# Replacing nanobody residues against a CBS domain-containing protein

The surface covered by this nanobody, on a CBS domain-containing protein from Micromonosporaceae, consisted largely of loops and strands, with many small or nonpolar residues. All structures and binding effects described here were computed, not measured, and may be mistaken.

Target sequence: MRASDLPGGVTAAARIVGVSLGHRTLAEADHWIQELAPAPVLACTHLVPAPFPHVAISLLTPATFDTEPELRVAADLAAAGPAGRAVRFPGSSRLIGALTVSEILQRSSIARVEVLGSGPADPATIVETDDFVRPQFRSGELVLVTTPAAGGRLVPFERRDPTPCCASH

Starting nanobody: QVQLQESGGGLVQAGGSLRLSCAASGSLSGLIEIGWYRQAPGKLRELVAAIILRTSINYADSVKGRFTISRDNAKNTVYLQMNSLKAEDTAVYYCNALLARDDRTYDYWGQGTQVTVSS

Folding the sequences together gives this model.
């Protein structure tokens, strides 16, 4: 029996699709994701150990992507596992500059902002995003983890990596 | 454990309207997507409308401007308002919820409700 003959089969619909292109760094995977057209509503990265340590990607998309045969298992695991580190998510493009915690929650699908080691961030506290916001799924919710910065402000715990060969921005 | 129950389907004349309801039982913690898919005889199941991560709405091009998805969080219910119905809209309509929970993705489907549009 083919999958298309089963009750409840789903095709040509927006689903979680796994992709692996053997990206060695988060920055490489982020760049690939940000070049996608049309932009996916949700795109996440997953650190995978096999067949070698690399970054696999899950996308909420009706599109399909070619994956090298040796990377197919990693792509499938990304699609089947928890939605990992989110690069694109509803509202992600609006998380620019200095924003209060309340504004981040209002503008996006981020469910919680936490201060590392301390718990929930105060809604009025300002987060200096540096235009680089990568929340993670925890218990089914997107969570942005932050750390204290000068002036009572917060910064995301994950910071943008400077890349010498691409430092021009 | 999530169960989805659709209602509101039926027979309607072209140009008419129907409102579908999907009542969800159980926790929707971790909800990635909730919405409506449809399947016509001999065709593959296709997206109609979905709410993604509580804030983003996606419609199939074929229904844009005619269908509206909405959610009542207090009743844990999702609605599909279908206006200006066409014969091509005839299908079984399914409610779907996709959740990320416990290091897994869970895909829940209702039993479906028939919508038939007579010309």
């Amino acid at each position: 029996m083919r999958a298309s003959d089963l009750p409840g089969g789903v095709t040509a619909a927006a689903r979680i699709v796994g992709v692996s292109l053997g990206h060695r760094t988060l920055a490489e995977a982020d760049h690939w994701i940000q070049e996608l057209a049309p932009a996916p509503v949700l795109a996440c990265t997953h650190l995978v150990p096999a067949p070698f340590p690399h970054v696999a990607i899950s996308l909420l998309t009706p599109a399909t992507f070619d994956t090298e045969p040796e990377l197919r298992v990693a792509a499938d695991l990304a699609a089947a596992g928890p939605a990992g580190r989110a690069v694109r998510f509803p509202g992600s493009s609006r998380l620019i500059g200095a924003l209060t915690v309340s504004e981040i929650l209002q503008r996006s699908s981020i469910a919680r902002v936490e201060v590392l080691g301390s718990g929930p961030a105060d809604p009025a506290t300002i987060v200096e995003t540096d235009d680089f916001v990568r929340p993670q799924f925890r218990s089914g919710e997107l969570v942005l983890v932050t750390t204290p910065a000068a002036g009572g402000r917060l910064v995301p715990f994950e910071r943008r990596d400077p890349t010498p060969c691409c430092a021009s921005h | 454990q999530v169960q989805l129950q659709e209602s509101g389907g039926g027979l309607v004349q072209a140009g008419g309207s129907l409102r579908l309801s999907c009542a969800a039982s159980g926790s929707l913690s971790g909800l990635i997507e909730i919405g409506w898919y449809r399947q016509a005889p001999g065709k593959l199941r296709e997206l109609v409308a979905a709410i993604i991560l509580r804030t983003s709405i996606n419609y199939a091009d074929s229904v844009k401007g005619r269908f509206t998805i909405s959610r009542d969080n207090a009743k844990n219910t999702v609605y599909l308002q279908m206006n200006s119905l066409k014969a091509e809209d005839t299908a079984v309509y399914y409610c779907n919820a996709l959740l990320a929970r416990d290091d897994r993705t869970y895909d829940y489907w209702g039993q479906g409700t028939q919508v038939t549009v007579s010309s």

Numbering is sequential along each chain, and residues belong to the nanobody unless marked as the target's. Each round modified the working design, the best sequence found up to that point.

## Round 1: G30D/D103P

G30 in CDR1 grazed target G140, and D103 in CDR3 grazed target G81 and P82. Compared with the working design, the binder carrying G30D/D103P showed a large predicted loss of affinity and was discarded. No reliable pose emerged, but both replacements restrict the backbone and may have distorted the loops.

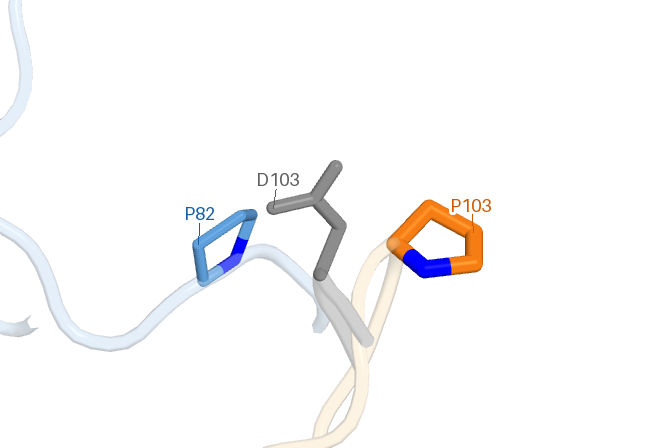
D103P near target P82, with the old side chain gray, the new one orange and target residues blue. These views use one predicted model apiece and draw its polar contacts as dashes; the description keeps to bonds found in a majority of the models.

## Round 2: G30T/I52M

G30 bordered target G140, while I52 in CDR2 rested against target V41. Calculations indicated that G30T/I52M strongly disfavored complex formation, so it was dropped. The binder's placement was uncertain; flexible methionine may have fitted less snugly than branched isoleucine.

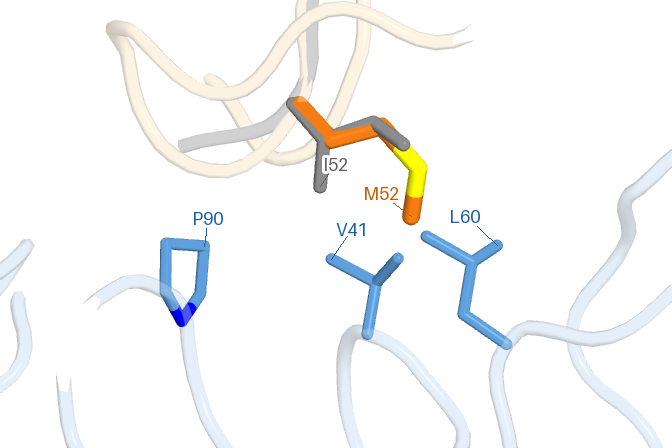
I52M overlaid on the earlier pose, with target V41, L60 and P90.

## Round 3: L53Y/R54L/N96Q

In CDR2, L53 packed against target L42, P90 and S109, and R54 hydrogen-bonded to the target S109 backbone. N96 in CDR3 had no steady partner. The predicted effect of L53Y/R54L/N96Q on affinity was severely detrimental, leaving no dependable pose. Tyrosine may have crowded the nonpolar patch, and leucine could not supply arginine's side-chain hydrogen bonds.

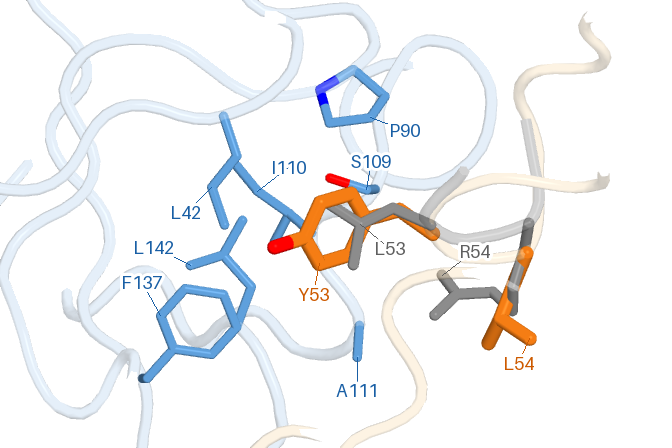
L53Y/R54L with target L42, P90, S109 and F137.

## Round 4: I32D/L53R

I32 in CDR1 lay against target L60, and L53 against target L42, P90 and S109. Relative to the working design, the I32D/L53R binder showed a steep loss of computed affinity. It could not be placed reliably, plausibly because burying charges against nonpolar side chains costs them their hydration.

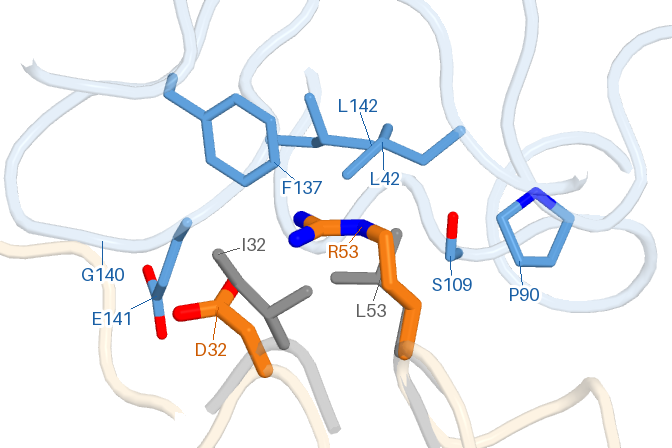
I32D/L53R overlaid on the earlier pose, with target L42, P90, F137 and E141.

## Round 5: G30V/S56M

G30 skimmed target G140, and S56 in CDR2 sat against target P90. Modelling indicated that G30V/S56M greatly disfavored binding. No trustworthy pose resulted, though either site may have lacked room for a larger residue.

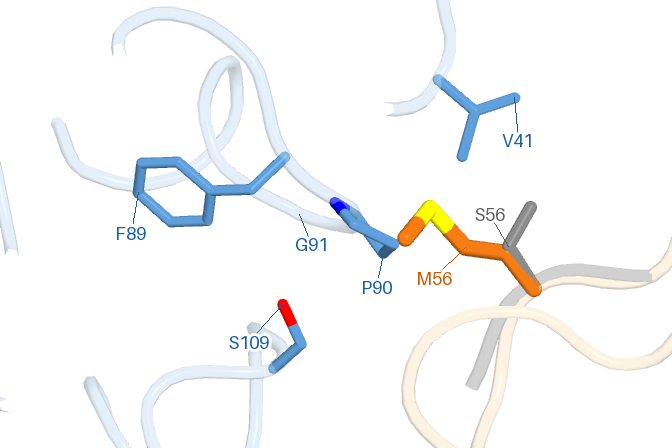
S56M overlaid on the earlier pose, with target F89, P90 and G91.

## Round 6: S56F/N96W/T105L

S56 met target P90, N96 lacked a stable contact, and T105 in CDR3 brushed target A79 and A80. The expected effect of S56F/N96W/T105L on affinity was strongly detrimental. The new contacts were unresolved; the combined bulk may have kept the loops from seating.

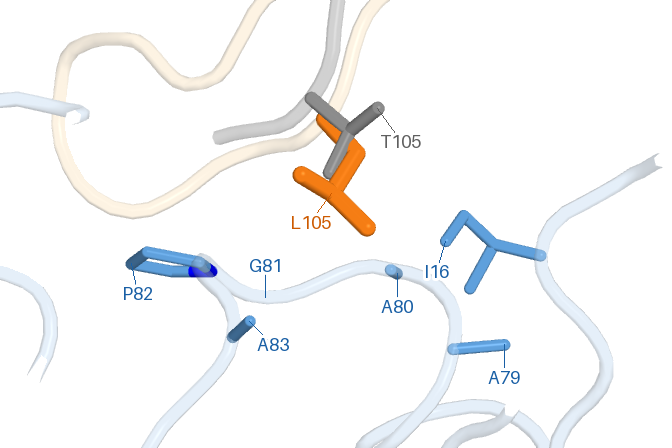
T105L with target I16 and A79 through A83.

## Round 7: D103L/R104Y

D103 lightly touched target G81 and P82, and R104 target A80 and P82. Against the working design, the D103L/R104Y binder showed a large predicted drop in affinity. It had no convincing pose, and the faint original contacts did not explain the loss.

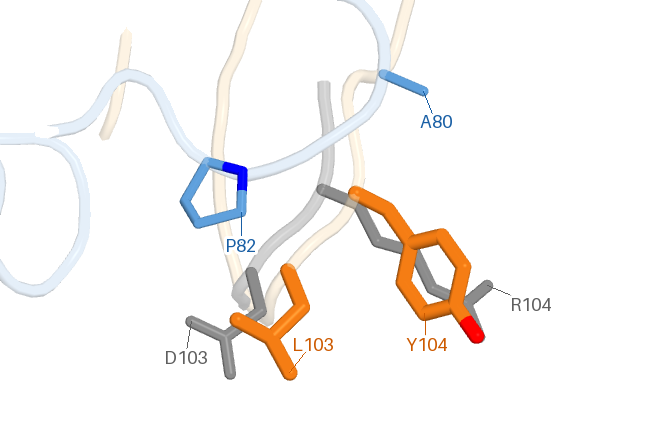
D103L/R104Y overlaid on the earlier pose, with target A80 and P82.

## Round 8: R54V/T105G

R54 bonded to the target S109 backbone, while T105 grazed target A79 and A80. Calculations indicated that R54V/T105G strongly disfavored association, and the starting sequence remained the working design. No pose was well defined. Losing arginine's hydrogen-bond donors or loosening CDR3 with glycine could have contributed.

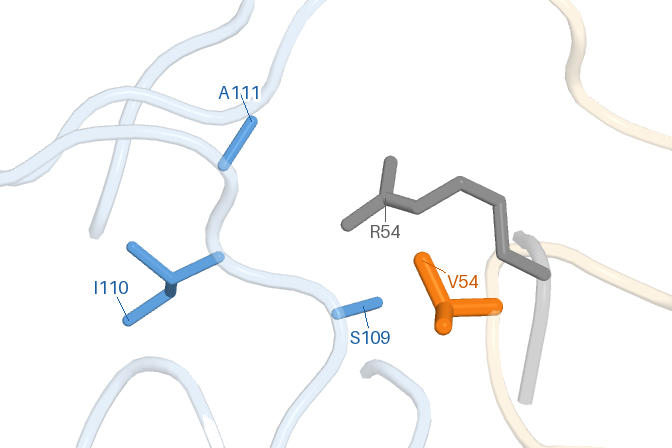
R54V overlaid on the earlier pose, with target S109, I110 and A111.

## Round 9: S29R/L31Y/D102V

In CDR1, S29 brushed target S139 and L31 target G140; D102 in CDR3 had no steady contact. The predicted effect of S29R/L31Y/D102V on affinity was highly beneficial, and all three replacements entered the working design.

The new residues made only glancing contacts: R29 with target E141, Y31 with target G140, and V102 with target P82 and S139. Elsewhere, R104 packed against target G81 and T105 gained backbone-to-backbone hydrogen bonds with target A80 and G81, although framework L44 lost its packing on target T11. A better-seated CDR3 may explain the gain, perhaps aided by attraction between arginine and glutamate, but no single replacement could be credited.

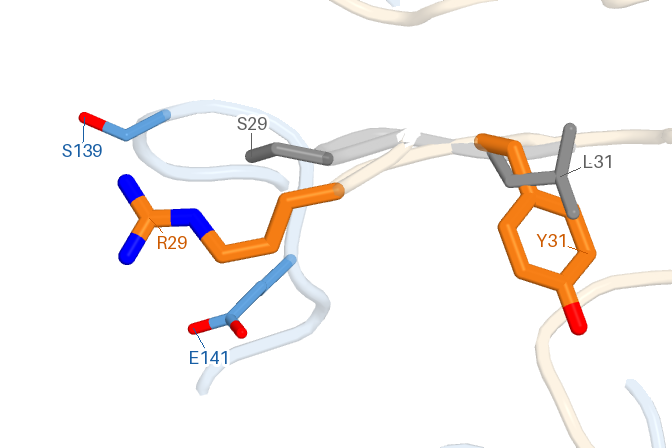
S29R/L31Y with target S139 and E141.

## Round 10: G30K/D103S/D107N

D107 in CDR3 formed a salt bridge with target R15 and packed against target A12. G30 grazed target G140, and D103 target G81 and P82. Compared with the new working design, the G30K/D103S/D107N binder showed a large loss of predicted affinity and was set aside.

K30 and S103 stayed peripheral, and L53 gained packing against target S109, but N107 held no steady contact. Neutral asparagine cannot form a salt bridge, which probably contributed to the loss.

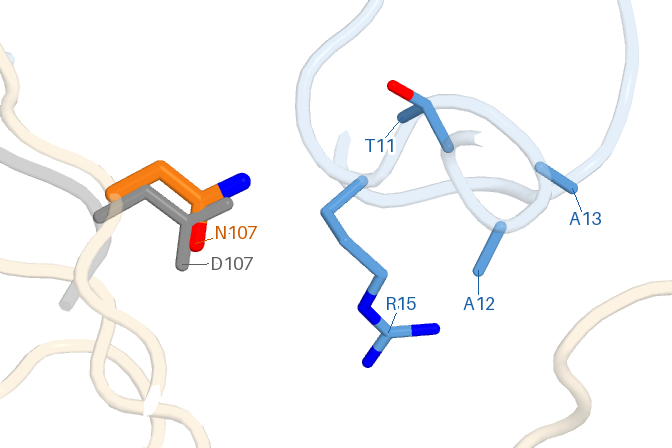
D107N with target T11, A12, A13 and R15.

## Round 11: L53I/R101N/D103Y

L53 nestled against target L42, P90 and F137. In CDR3, R101 skimmed target P82, and D103 target G81 and P82. Modelling indicated that L53I/R101N/D103Y greatly disfavored complex formation, so it was dropped. No reliable pose remained. The patch may require leucine's particular branching, although the CDR3 replacements could equally have been responsible.

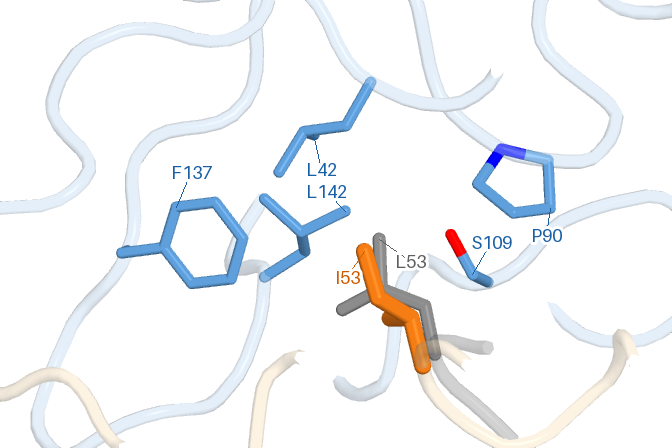
L53I with target L42, P90, S109 and F137.

## Round 12: G30A/T105S

G30 lightly met target G140, while T105 hydrogen-bonded to the backbone of target A80 and G81. The expected effect of G30A/T105S on affinity was detrimental, though less severe than the earlier losses, and neither was kept.

A30 packed against target G140, but S105 lost the hydrogen bonds and merely brushed target I16, A80 and G81. Threonine's methyl group may have helped hold CDR3 in a bonding conformation.

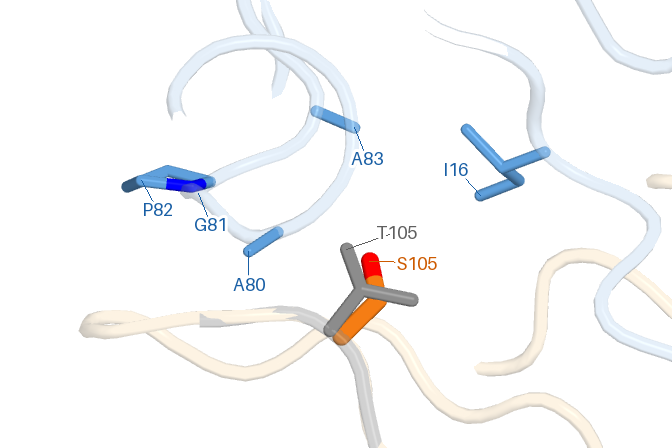
T105S with target I16, A80 and G81.

## Round 13: Y31F/N96R

Y31 grazed target G140, and N96 by now hydrogen-bonded to target R15. Relative to the working design, the Y31F/N96R binder showed a gain in predicted affinity, and both replacements were carried forward.

F31 had no steady contact, whereas R96 bonded to the target A14 backbone. The pose shifted: R54 gained a hydrogen bond to the target L105 backbone and packing against target A111, and framework W109 settled on target A13, while T105 lost its bonds to target G81. Arginine's longer reach may have encouraged this rearrangement, but its contribution was not isolated.

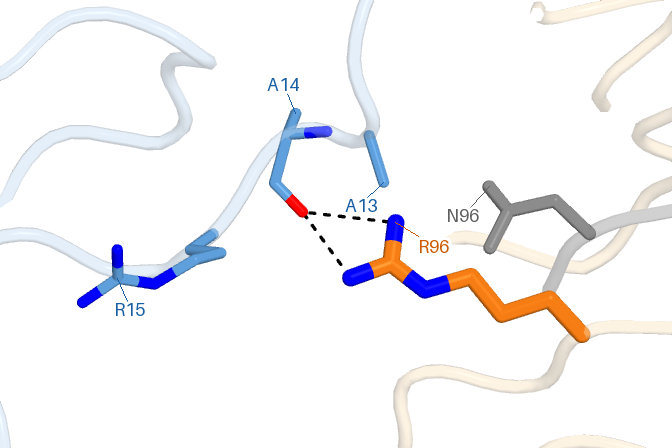
N96R with target A13, A14 and R15.

## Round 14: I32L/L53W/R104G

I32 contacted target L60, and L53 lay against target L42, P90 and F137, its backbone bonded to target S109. R104 skimmed target A80 through P82. Calculations indicated that I32L/L53W/R104G strongly disfavored binding, and it was discarded. The pose was indeterminate; oversized tryptophan, altered branching at position 32 or a looser CDR3 could each have mattered.

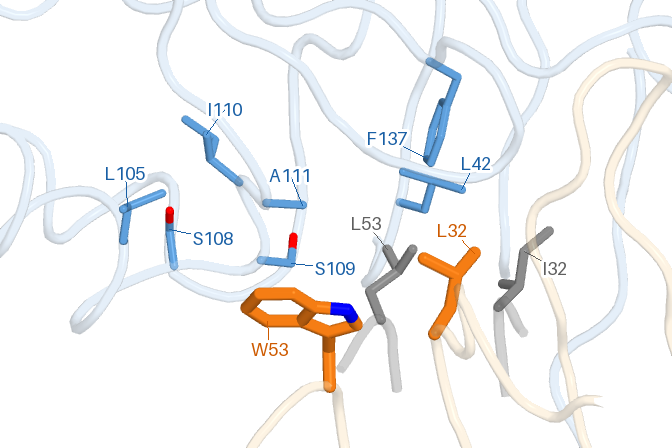
I32L/L53W with target L42, S109 and F137.

## Round 15: G30L/R104V

G30 bordered target G140, and R104 lightly touched target A80 through P82. The computed effect of G30L/R104V on affinity was severely detrimental, so the working design stood.

L30 grazed target S139 and V104 gained a backbone-to-backbone bond with target A80, but R54 lost its bonds to the backbone of target L105 and S108. The disturbance in CDR2 may have outweighed the local gain.

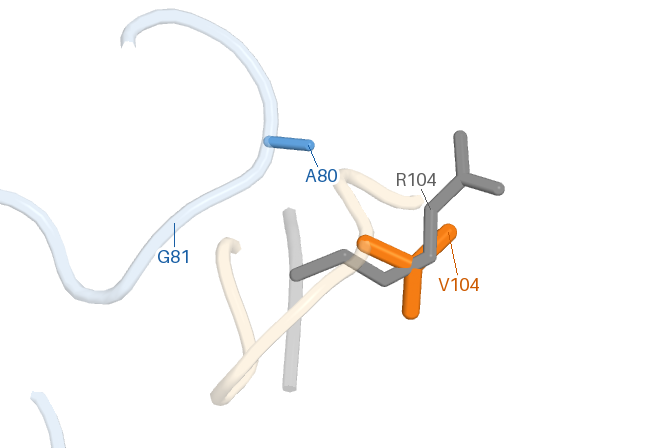
R104V with target A80 and G81.

## Round 16: S56Y/R96N/T105V

S56 rested on target P90, R96 bonded to the target A14 backbone, and T105 brushed target I16, A80 and G81. Against the working design, the S56Y/R96N/T105V binder showed a large predicted loss of affinity and was rejected. No dependable pose emerged. Crowding by tyrosine, asparagine's shorter reach and the missing threonine hydroxyl were all possible causes.

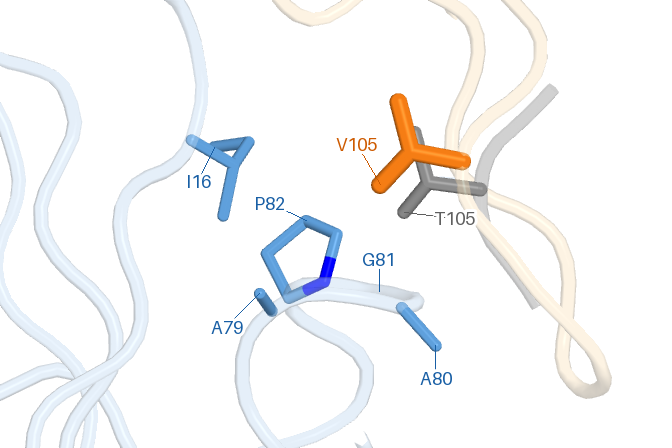
T105V with target I16 and A79 through P82.

## The resulting design and the target's preferences

The best design came from round 13 and carried S29R/L31F/N96R/D102V relative to the start. It was predicted to bind far better than the starting nanobody, with moderate confidence in its modelled interface.

Final nanobody: QVQLQESGGGLVQAGGSLRLSCAASGSLRGFIEIGWYRQAPGKLRELVAAIILRTSINYADSVKGRFTISRDNAKNTVYLQMNSLKAEDTAVYYCRALLARVDRTYDYWGQGTQVTVSS

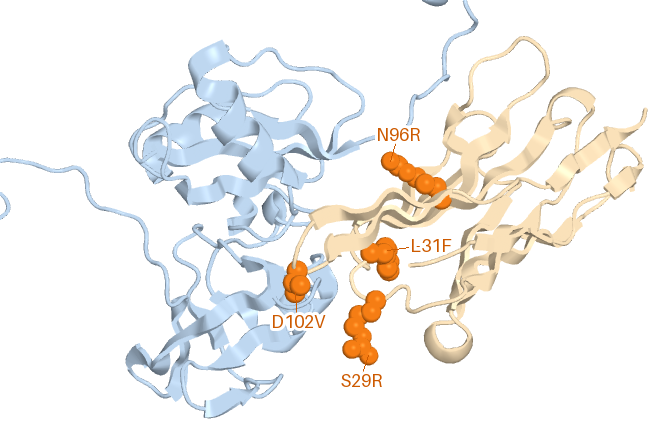
The whole final complex, with the target pale blue, the binder pale orange and side chains differing from the start as orange spheres.

Because replacements always came in groups, preferences at single positions remain inferences. The predictions favored aliphatic side chains on the target's nonpolar residues: I32 on target L60, I52 on target V41, and L53 on target L42, P90 and F137, with small S56 alongside. Framework Y37, L44, E46, L47 and W109 covered the target's N-terminal loop.

They also favored hydrogen-bond donors: R54 for the backbone of target L105, S108 and I110, R96 for that of target A14, and T55 for target S109. Around the rim, the preferred combination was R29, an aromatic residue at 31 and V102, with D103, R104, T105 and D107 retained. The calculations argued against replacing G30, adding charge or bulk at the aliphatic contacts, enlarging S56, making R54 nonpolar or neutralizing D107.